The target is a HAD-superfamily hydrolase from Salinarchaeum.

Target sequence: MSETAVWFDLDGTLLQHERTFDAFVRDALVASGVVNPPEQAHDVFAERIFGALERCEDDPIERAFEAVDAQLGIDVDTAAAADAYREIEVDGTTLADGARETIDAAAERAAAVGVLSNGEGDLQRAKLDAHDLADAFDAVVISNEVGARKPDPEIFATAADRLSANGVDAAEHVFVADEYETDIGPAEQAGWSAIHVRNDEGPSGSVNRVGSLGTLLL

Starting minibinder: MITISAKISESQYKELKELIKEAIESGDFTAADAFSAILYVLKNGEKDDKEWVWVSVDEVEEEL

The two are predicted to dock like this:
């Protein structure tokens, strides 16, 4: 019987963002036809998207743009804005240096390798596709697809059950992640081991330098 | 700069130091080597009755 499954968080762990969050929102509005989006648009979007993801609501990106439209009165084509947002966020991600080698090391040594991520399902899977990682994992668990999110202990139980449903019964689970309060602490409380990856990167949402992650993950 | 850490027992920590030492002596020490050593001790190390501590790979490397 296989003994250990290794799980990776995506954003901040395997993937890094090259641009700030507000830049994604603004560019999505422009791409969908909004002229000179108000400065407040990203704050409205941010508040709504985090609430929608916290509650695992259907169509959370679309709902966040609906809030922008409703609160700011800027005639947003929400379907077009959501599609543009997903494309822009995917284009703005890079595979962290050393991440592929670390995934390979896990696959060679663990009984299974999975993804455990908060986020919107289509978006997170598009990120994996863009970096040729769509087939690299035995399970991909994304909070909005399963109706539970980190730090809720339920998502860790769901992840273990999903892997078991895929034919791998792991006695032990290891979570590799960058956020202590959302990821590491909760994983330990769920009875998992954790590997805390912390990088010395620039401002929030900026590109991680190649050497930073590579020092630890190459 | 990336810091990689894990919560391990004293017995696991002793084994981690040996694994890192061997990796350094074999050639270049990579992030994949550090991850593999930590994963090994988490998977295979005996848990003993000593207190569990957070240990970073950088701190182990400095000791060697």

All structures and binding outcomes here are computed predictions, and none has been measured.

## Design 1

The binder mutations S5T and T30S score below the starting design, which remains the reference. In the reference, S5 on the first strand makes a backbone hydrogen bond with target H196, while loop residue T30 has no stable contact. The mutant cannot be placed on the target with confidence. Both mutations are conservative, and the contacts do not explain the loss.

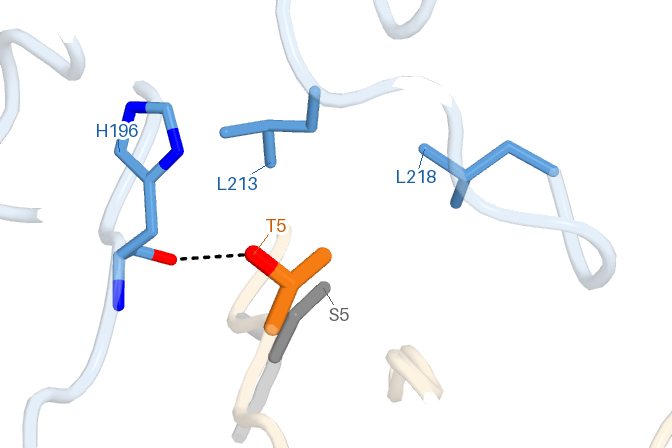
S5T near target H196, L213 and L218, with the old side chain gray, the new one orange and target residues blue. Dashes in these pictures mark polar contacts in a single prediction; the text follows the consensus of the predictions, so the two can differ.

## Design 2

With A6F and A31L, the binder underperforms in silico. A6 on the first strand only grazes target A194, and A31 on the second helix has no lasting partner. The mutant has no reliable pose. Added bulk may hinder the fit, but either position could be responsible.

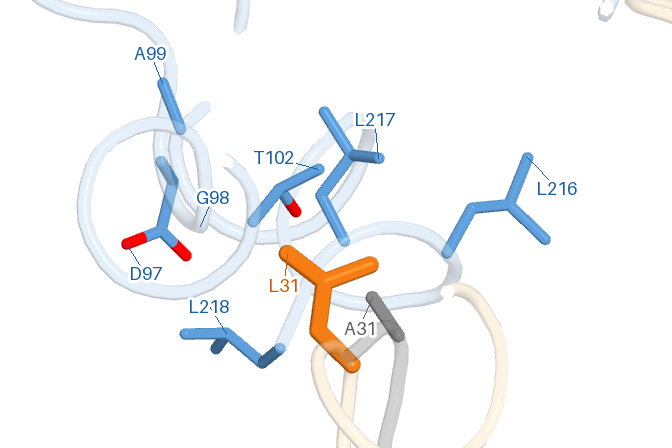
A31L, overlaid on the reference pose, near target D97, G98, T102 and L217.

## Design 3

The first-strand pair S5K and K7A is computed to be unfavorable. In the reference, S5 pairs with the backbone of target H196, and K7 lightly touches target E188 and A194. Removing a positive charge near E188 may be costly, though the mutant's placement is too uncertain to tell.

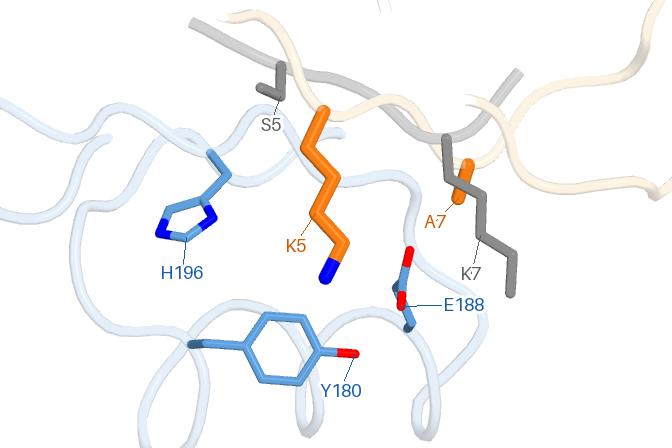
S5K and K7A, overlaid on the reference pose, with target Y180, E188 and H196.

## Design 4

A31V, S36A and K43M, all on the second helix, score far above the reference and are carried forward. V31 now brushes target D97 and T102. Where S36 rested against target R109, A36 only skims it and target A105. M43 keeps the lysine's contact with target T4 but gives up its hydrogen bond to the R109 backbone.

The pose shifts, bringing binder Y13 onto target V210 and binder I24 onto target L213. A less polar helix face plausibly suits this largely nonpolar patch, though no single mutation can take the credit.

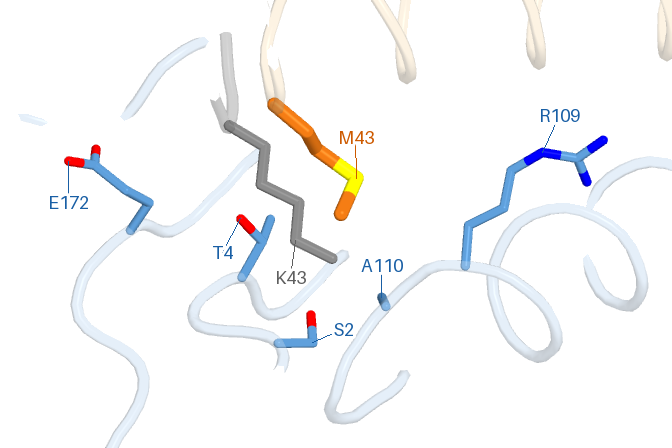
K43M among target S2, T4, R109, A110 and E172.

## Design 5

Under S5R and F35K, the modelled interface deteriorates sharply from the new reference. S5 pairs with target H196 and touches P203. F35, on the second helix, sits among target F8, T102, A105, A106, V176 and I195. The mutant finds no dependable pose. Burying a charge in that mostly hydrophobic pocket is a likely cause, although S5R may contribute.

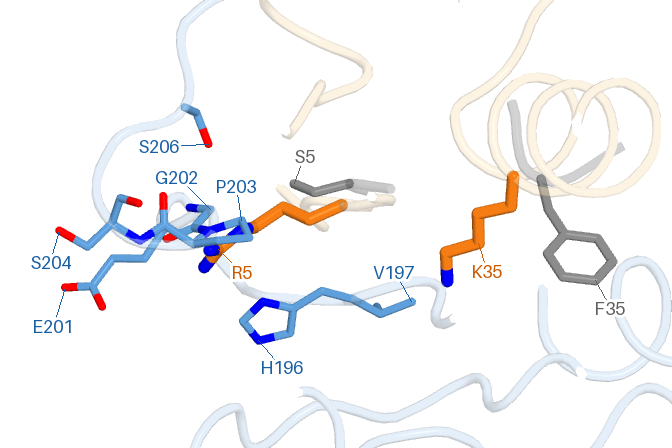
F35K and S5R, overlaid on the reference pose, with target H196, V197, E201 and P203.

## Design 6

I2V, S5F and K7E together score below the reference. V2 keeps the same light contacts with target V197, R198 and N199. F5 retains the backbone bond and lies against target H196, R198, P203 and L216. In the shifted pose, binder W52 reaches target E188, and binder I24 leaves target L213. E7 puts a negative charge beside E188, and that repulsion may outweigh the added packing.

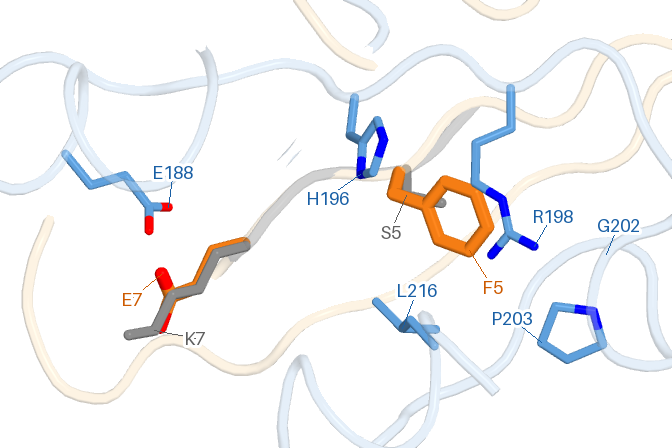
S5F and K7E with target E188, H196, R198, P203 and L216.

## Design 7

The combination of I4L, A23S and Y40D outperforms the reference in silico and replaces it. I4 only grazed the target strand, whereas L4 settles against its I195 and V197. Y40 had no consistent contact, but D40 forms a salt bridge from the second helix to target R109. Position 23 stays off the interface.

As the pose adjusts, binder W52 gains target E188 and binder I24 loses target L213. Closer hydrophobic packing and charge pairing are both plausible sources of the gain.

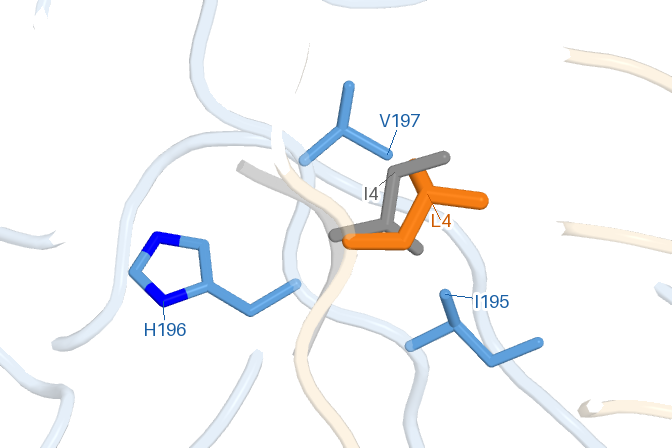
I4L beside target I195, H196 and V197.

## Design 8

T3R, S5H and I20F are computed to be unfavorable. Both strand positions keep their backbone bonds. R3 adds hydrogen bonds to the backbone of target E201 and G202, and H5 meets target V207. F20 on the first helix, like the isoleucine, has no stable target contact. The pose moves and binder W52 loses target E188, but the contacts give no clear reason for the decline.

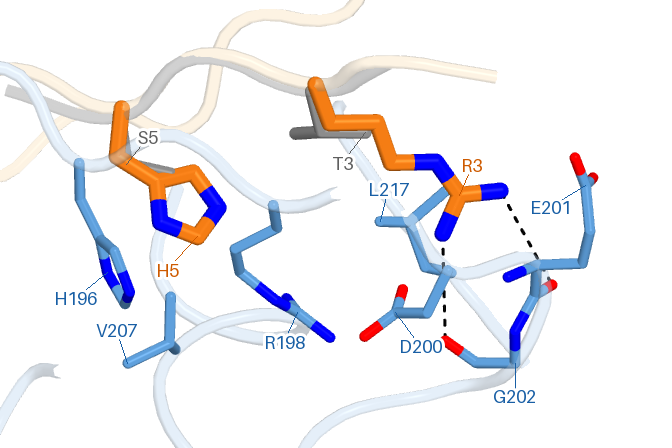
T3R and S5H with target H196, R198, E201, G202 and V207.

## Design 9

With L4E, A36D and E61I, the design scores far below the reference. E4 loses the leucine's packing against target I195 and V197, probably because a carboxylate suits those nonpolar side chains poorly. D36 gains a salt bridge with target R109, and position 61 stays out of contact. In the altered pose, binder W54 engages target Y180, I184 and H196 as binder W52 lets go of I184 and E188. These gains do not rescue the design.

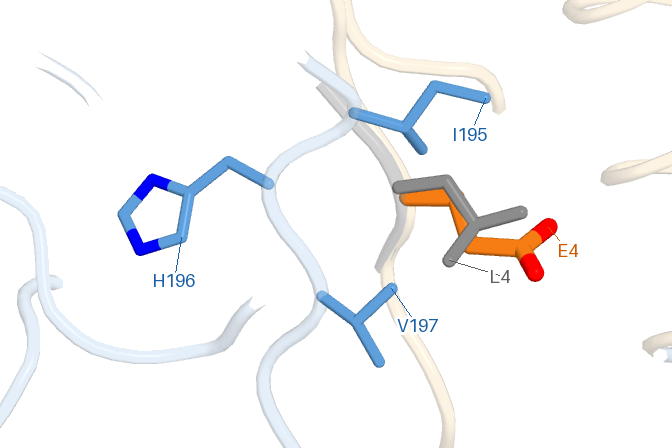
L4E beside target I195, H196 and V197.

## Design 10

The modelled interface deteriorates with Y13F, L39S and E63Q. L39 on the second helix lies against target V6 and R109, while the small, polar S39 only skims target R109 and I195. F13 drops the tyrosine's faint contact with target S212, and position 63 remains unengaged. The pose shifts, with binder F35 gaining target V6 and binder L4 losing target V197. Lost packing at position 39 seems the likeliest cause.

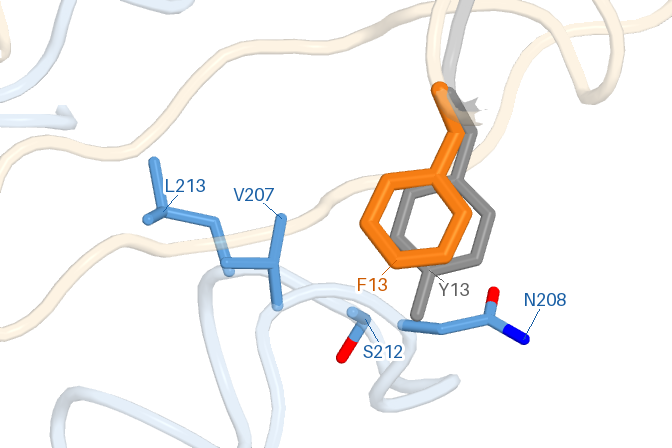
Y13F near target V207, N208, S212 and L213.

## Design 11

A32D, E59R and E61F underperform by a wide margin in silico. A32 on the second helix sits against target E101, so an aspartate there would probably crowd two negative charges together. E59 and E61, on the third helix, make no lasting target contact. Without a trustworthy pose for the mutant, the repulsion remains an inference.

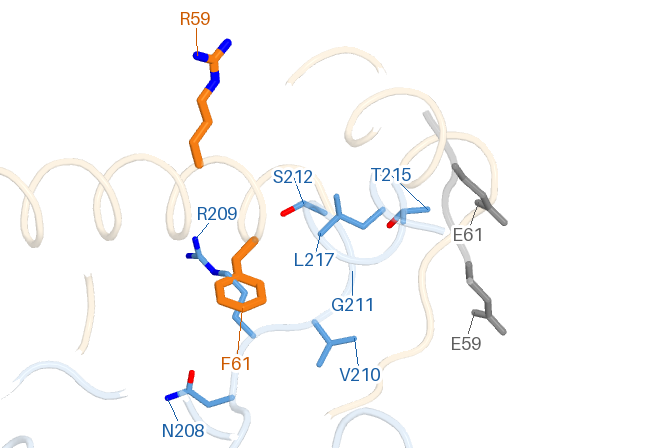
E59R and E61F, overlaid on the reference pose, near target N208, R209, V210 and S212.

## Design 12

F35Y, E51D and E61Q score below the reference. Y35 keeps target T102, V176 and I195 and adds V197, but loses F8, A105 and A106. Its hydroxyl may be hard to accommodate in this pocket. D51 loses a faint loop contact with target R209, and Q61 has no partner. The binder shifts, bringing its L39 onto target A106 and I195 and its M43 onto target A110.

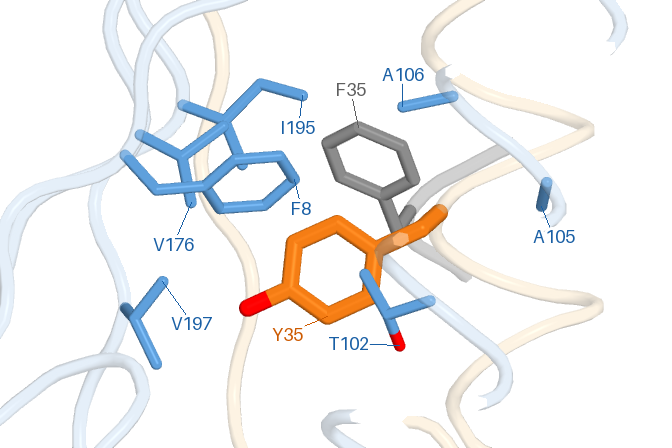
F35Y among target F8, T102, A105, A106, V176, I195 and V197.

## Design 13

The set K21A, F35I and D40T is computed to be unfavorable. I35 retains only target T102 and I195, suggesting that a smaller, branched hydrophobe fills the pocket less well than the phenyl ring. T40 loses the salt bridge to target R109, which may also matter, and position 21 stays off the interface. Binder A36 now leans on R109, while binder L39 leaves it for target A106 and V174.

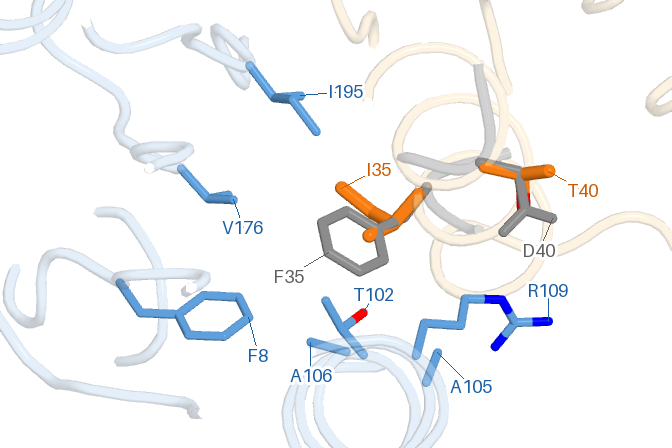
F35I and D40T with target F8, T102, A106, R109 and I195.

## Design 14

With I2D, S5T and A36W, the modelled interface deteriorates greatly. D2 loses the isoleucine's light contacts with target D97 and V197, while T5 keeps the backbone bond to target H196. W36 lies against target R109. The pose changes, with binder V31 reaching target G98 and binder F35 losing target F8. An acid near D97 and a bulky ring beside F35 could each be to blame.

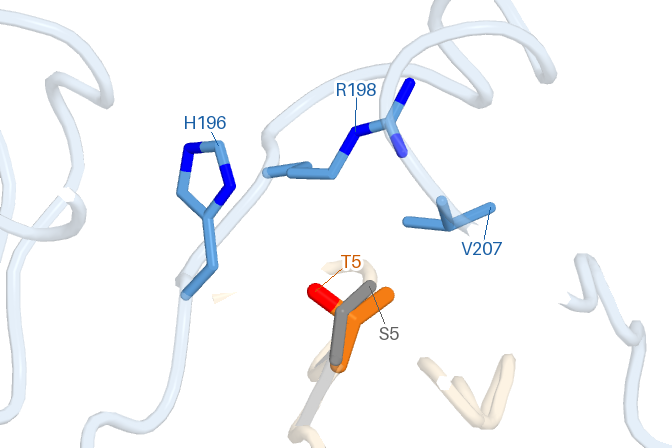
S5T with target H196, R198 and V207.

## Design 15

T3H, A36L and M43L underperform the reference in silico. H3 keeps its backbone pairing with target R198 and adds a hydrogen bond to the backbone of target D200. L36 presses on target A105 and R109, and L43 touches target M1 and T4 but no longer R109. Binder F35 trades target F8 and A105 for V6, and binder W52 loses target E188. As in design 14, extra bulk at position 36 may unsettle its neighbor F35.

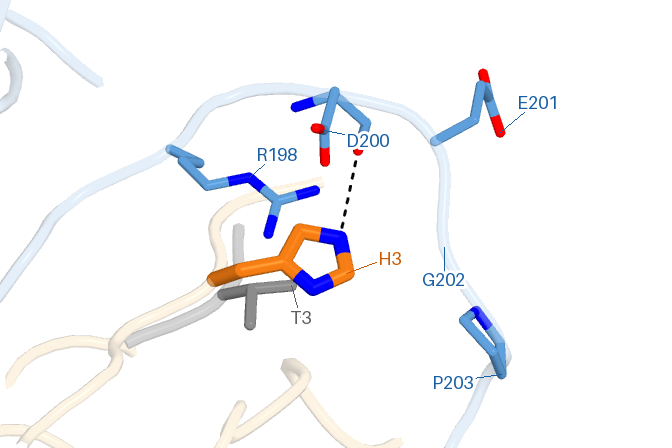
T3H with target R198, D200, E201, G202 and P203.

## Design 16

W52H and V53K score above the reference, and both are kept. Loop residue W52 lay against target I184 and E188, and V53 on the second strand grazed target R209 and L213. Neither replacement holds a stable contact. Instead, the pose shifts so that binder W54 nestles against target Y180, I184 and H196. Binder I2 also settles on target D97, while binder L42 leaves target S193.

The benefit may be indirect, with the two tryptophans having competed for the surface around I184. The mutations are not tested separately.

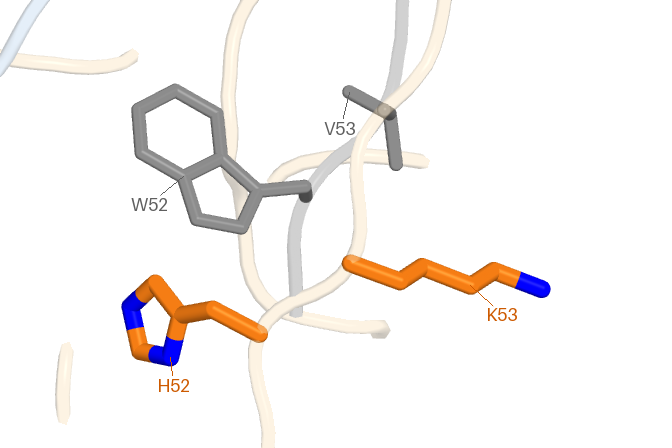
W52H and V53K, with the earlier binder overlaid on the new pose and no target residue near enough to draw.

## What the predictions favor

Design 16 is the best overall and scores far above the start, with a confidently predicted interface. It carries I4L, A23S, A31V, S36A, Y40D, K43M, W52H and V53K.

Final sequence: MITLSAKISESQYKELKELIKESIESGDFTVADAFAAILDVLMNGEKDDKEHKWVSVDEVEEEL

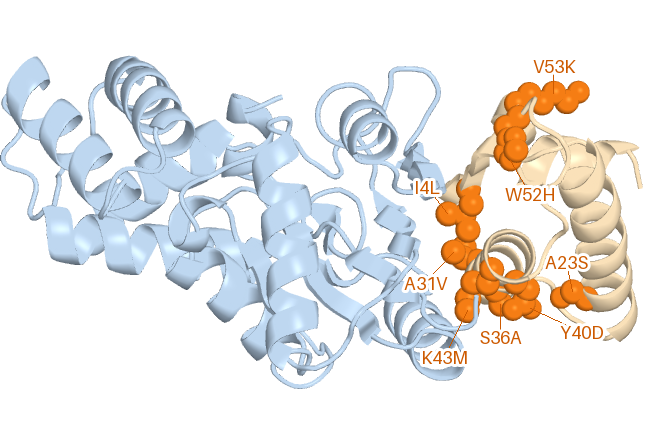
The final complex, with the target pale blue, the binder pale orange and side chains that differ from the start as orange spheres.

Every design changes several residues, so preferences at single positions are inferred. The predictions favor a first strand that pairs with the target's, through backbone bonds from binder M1, T3 and S5 to target D200, R198 and H196. Leucine at binder position 4 covers target I195 and V197. Every design that replaces S5 scores lower, even with added contacts. On the second strand, the aromatic W54 is favored against target Y180, I184 and H196, without a tryptophan at position 52.

On the binder's second helix, the predictions favor a mostly nonpolar face. F35 fills the hydrophobic pocket, I38 and L42 cover target I195, and L39 and M43 reach target V6 and T4 respectively. Small alanines suit positions 32 and 36, and an aspartate at 40 pairs with target R109.

The predictions argue against charge at binder positions 4 and 35, tyrosine or isoleucine at 35, a small polar residue at 39, and bulk at 36. They also disfavor acids facing target D97, E101 or E188.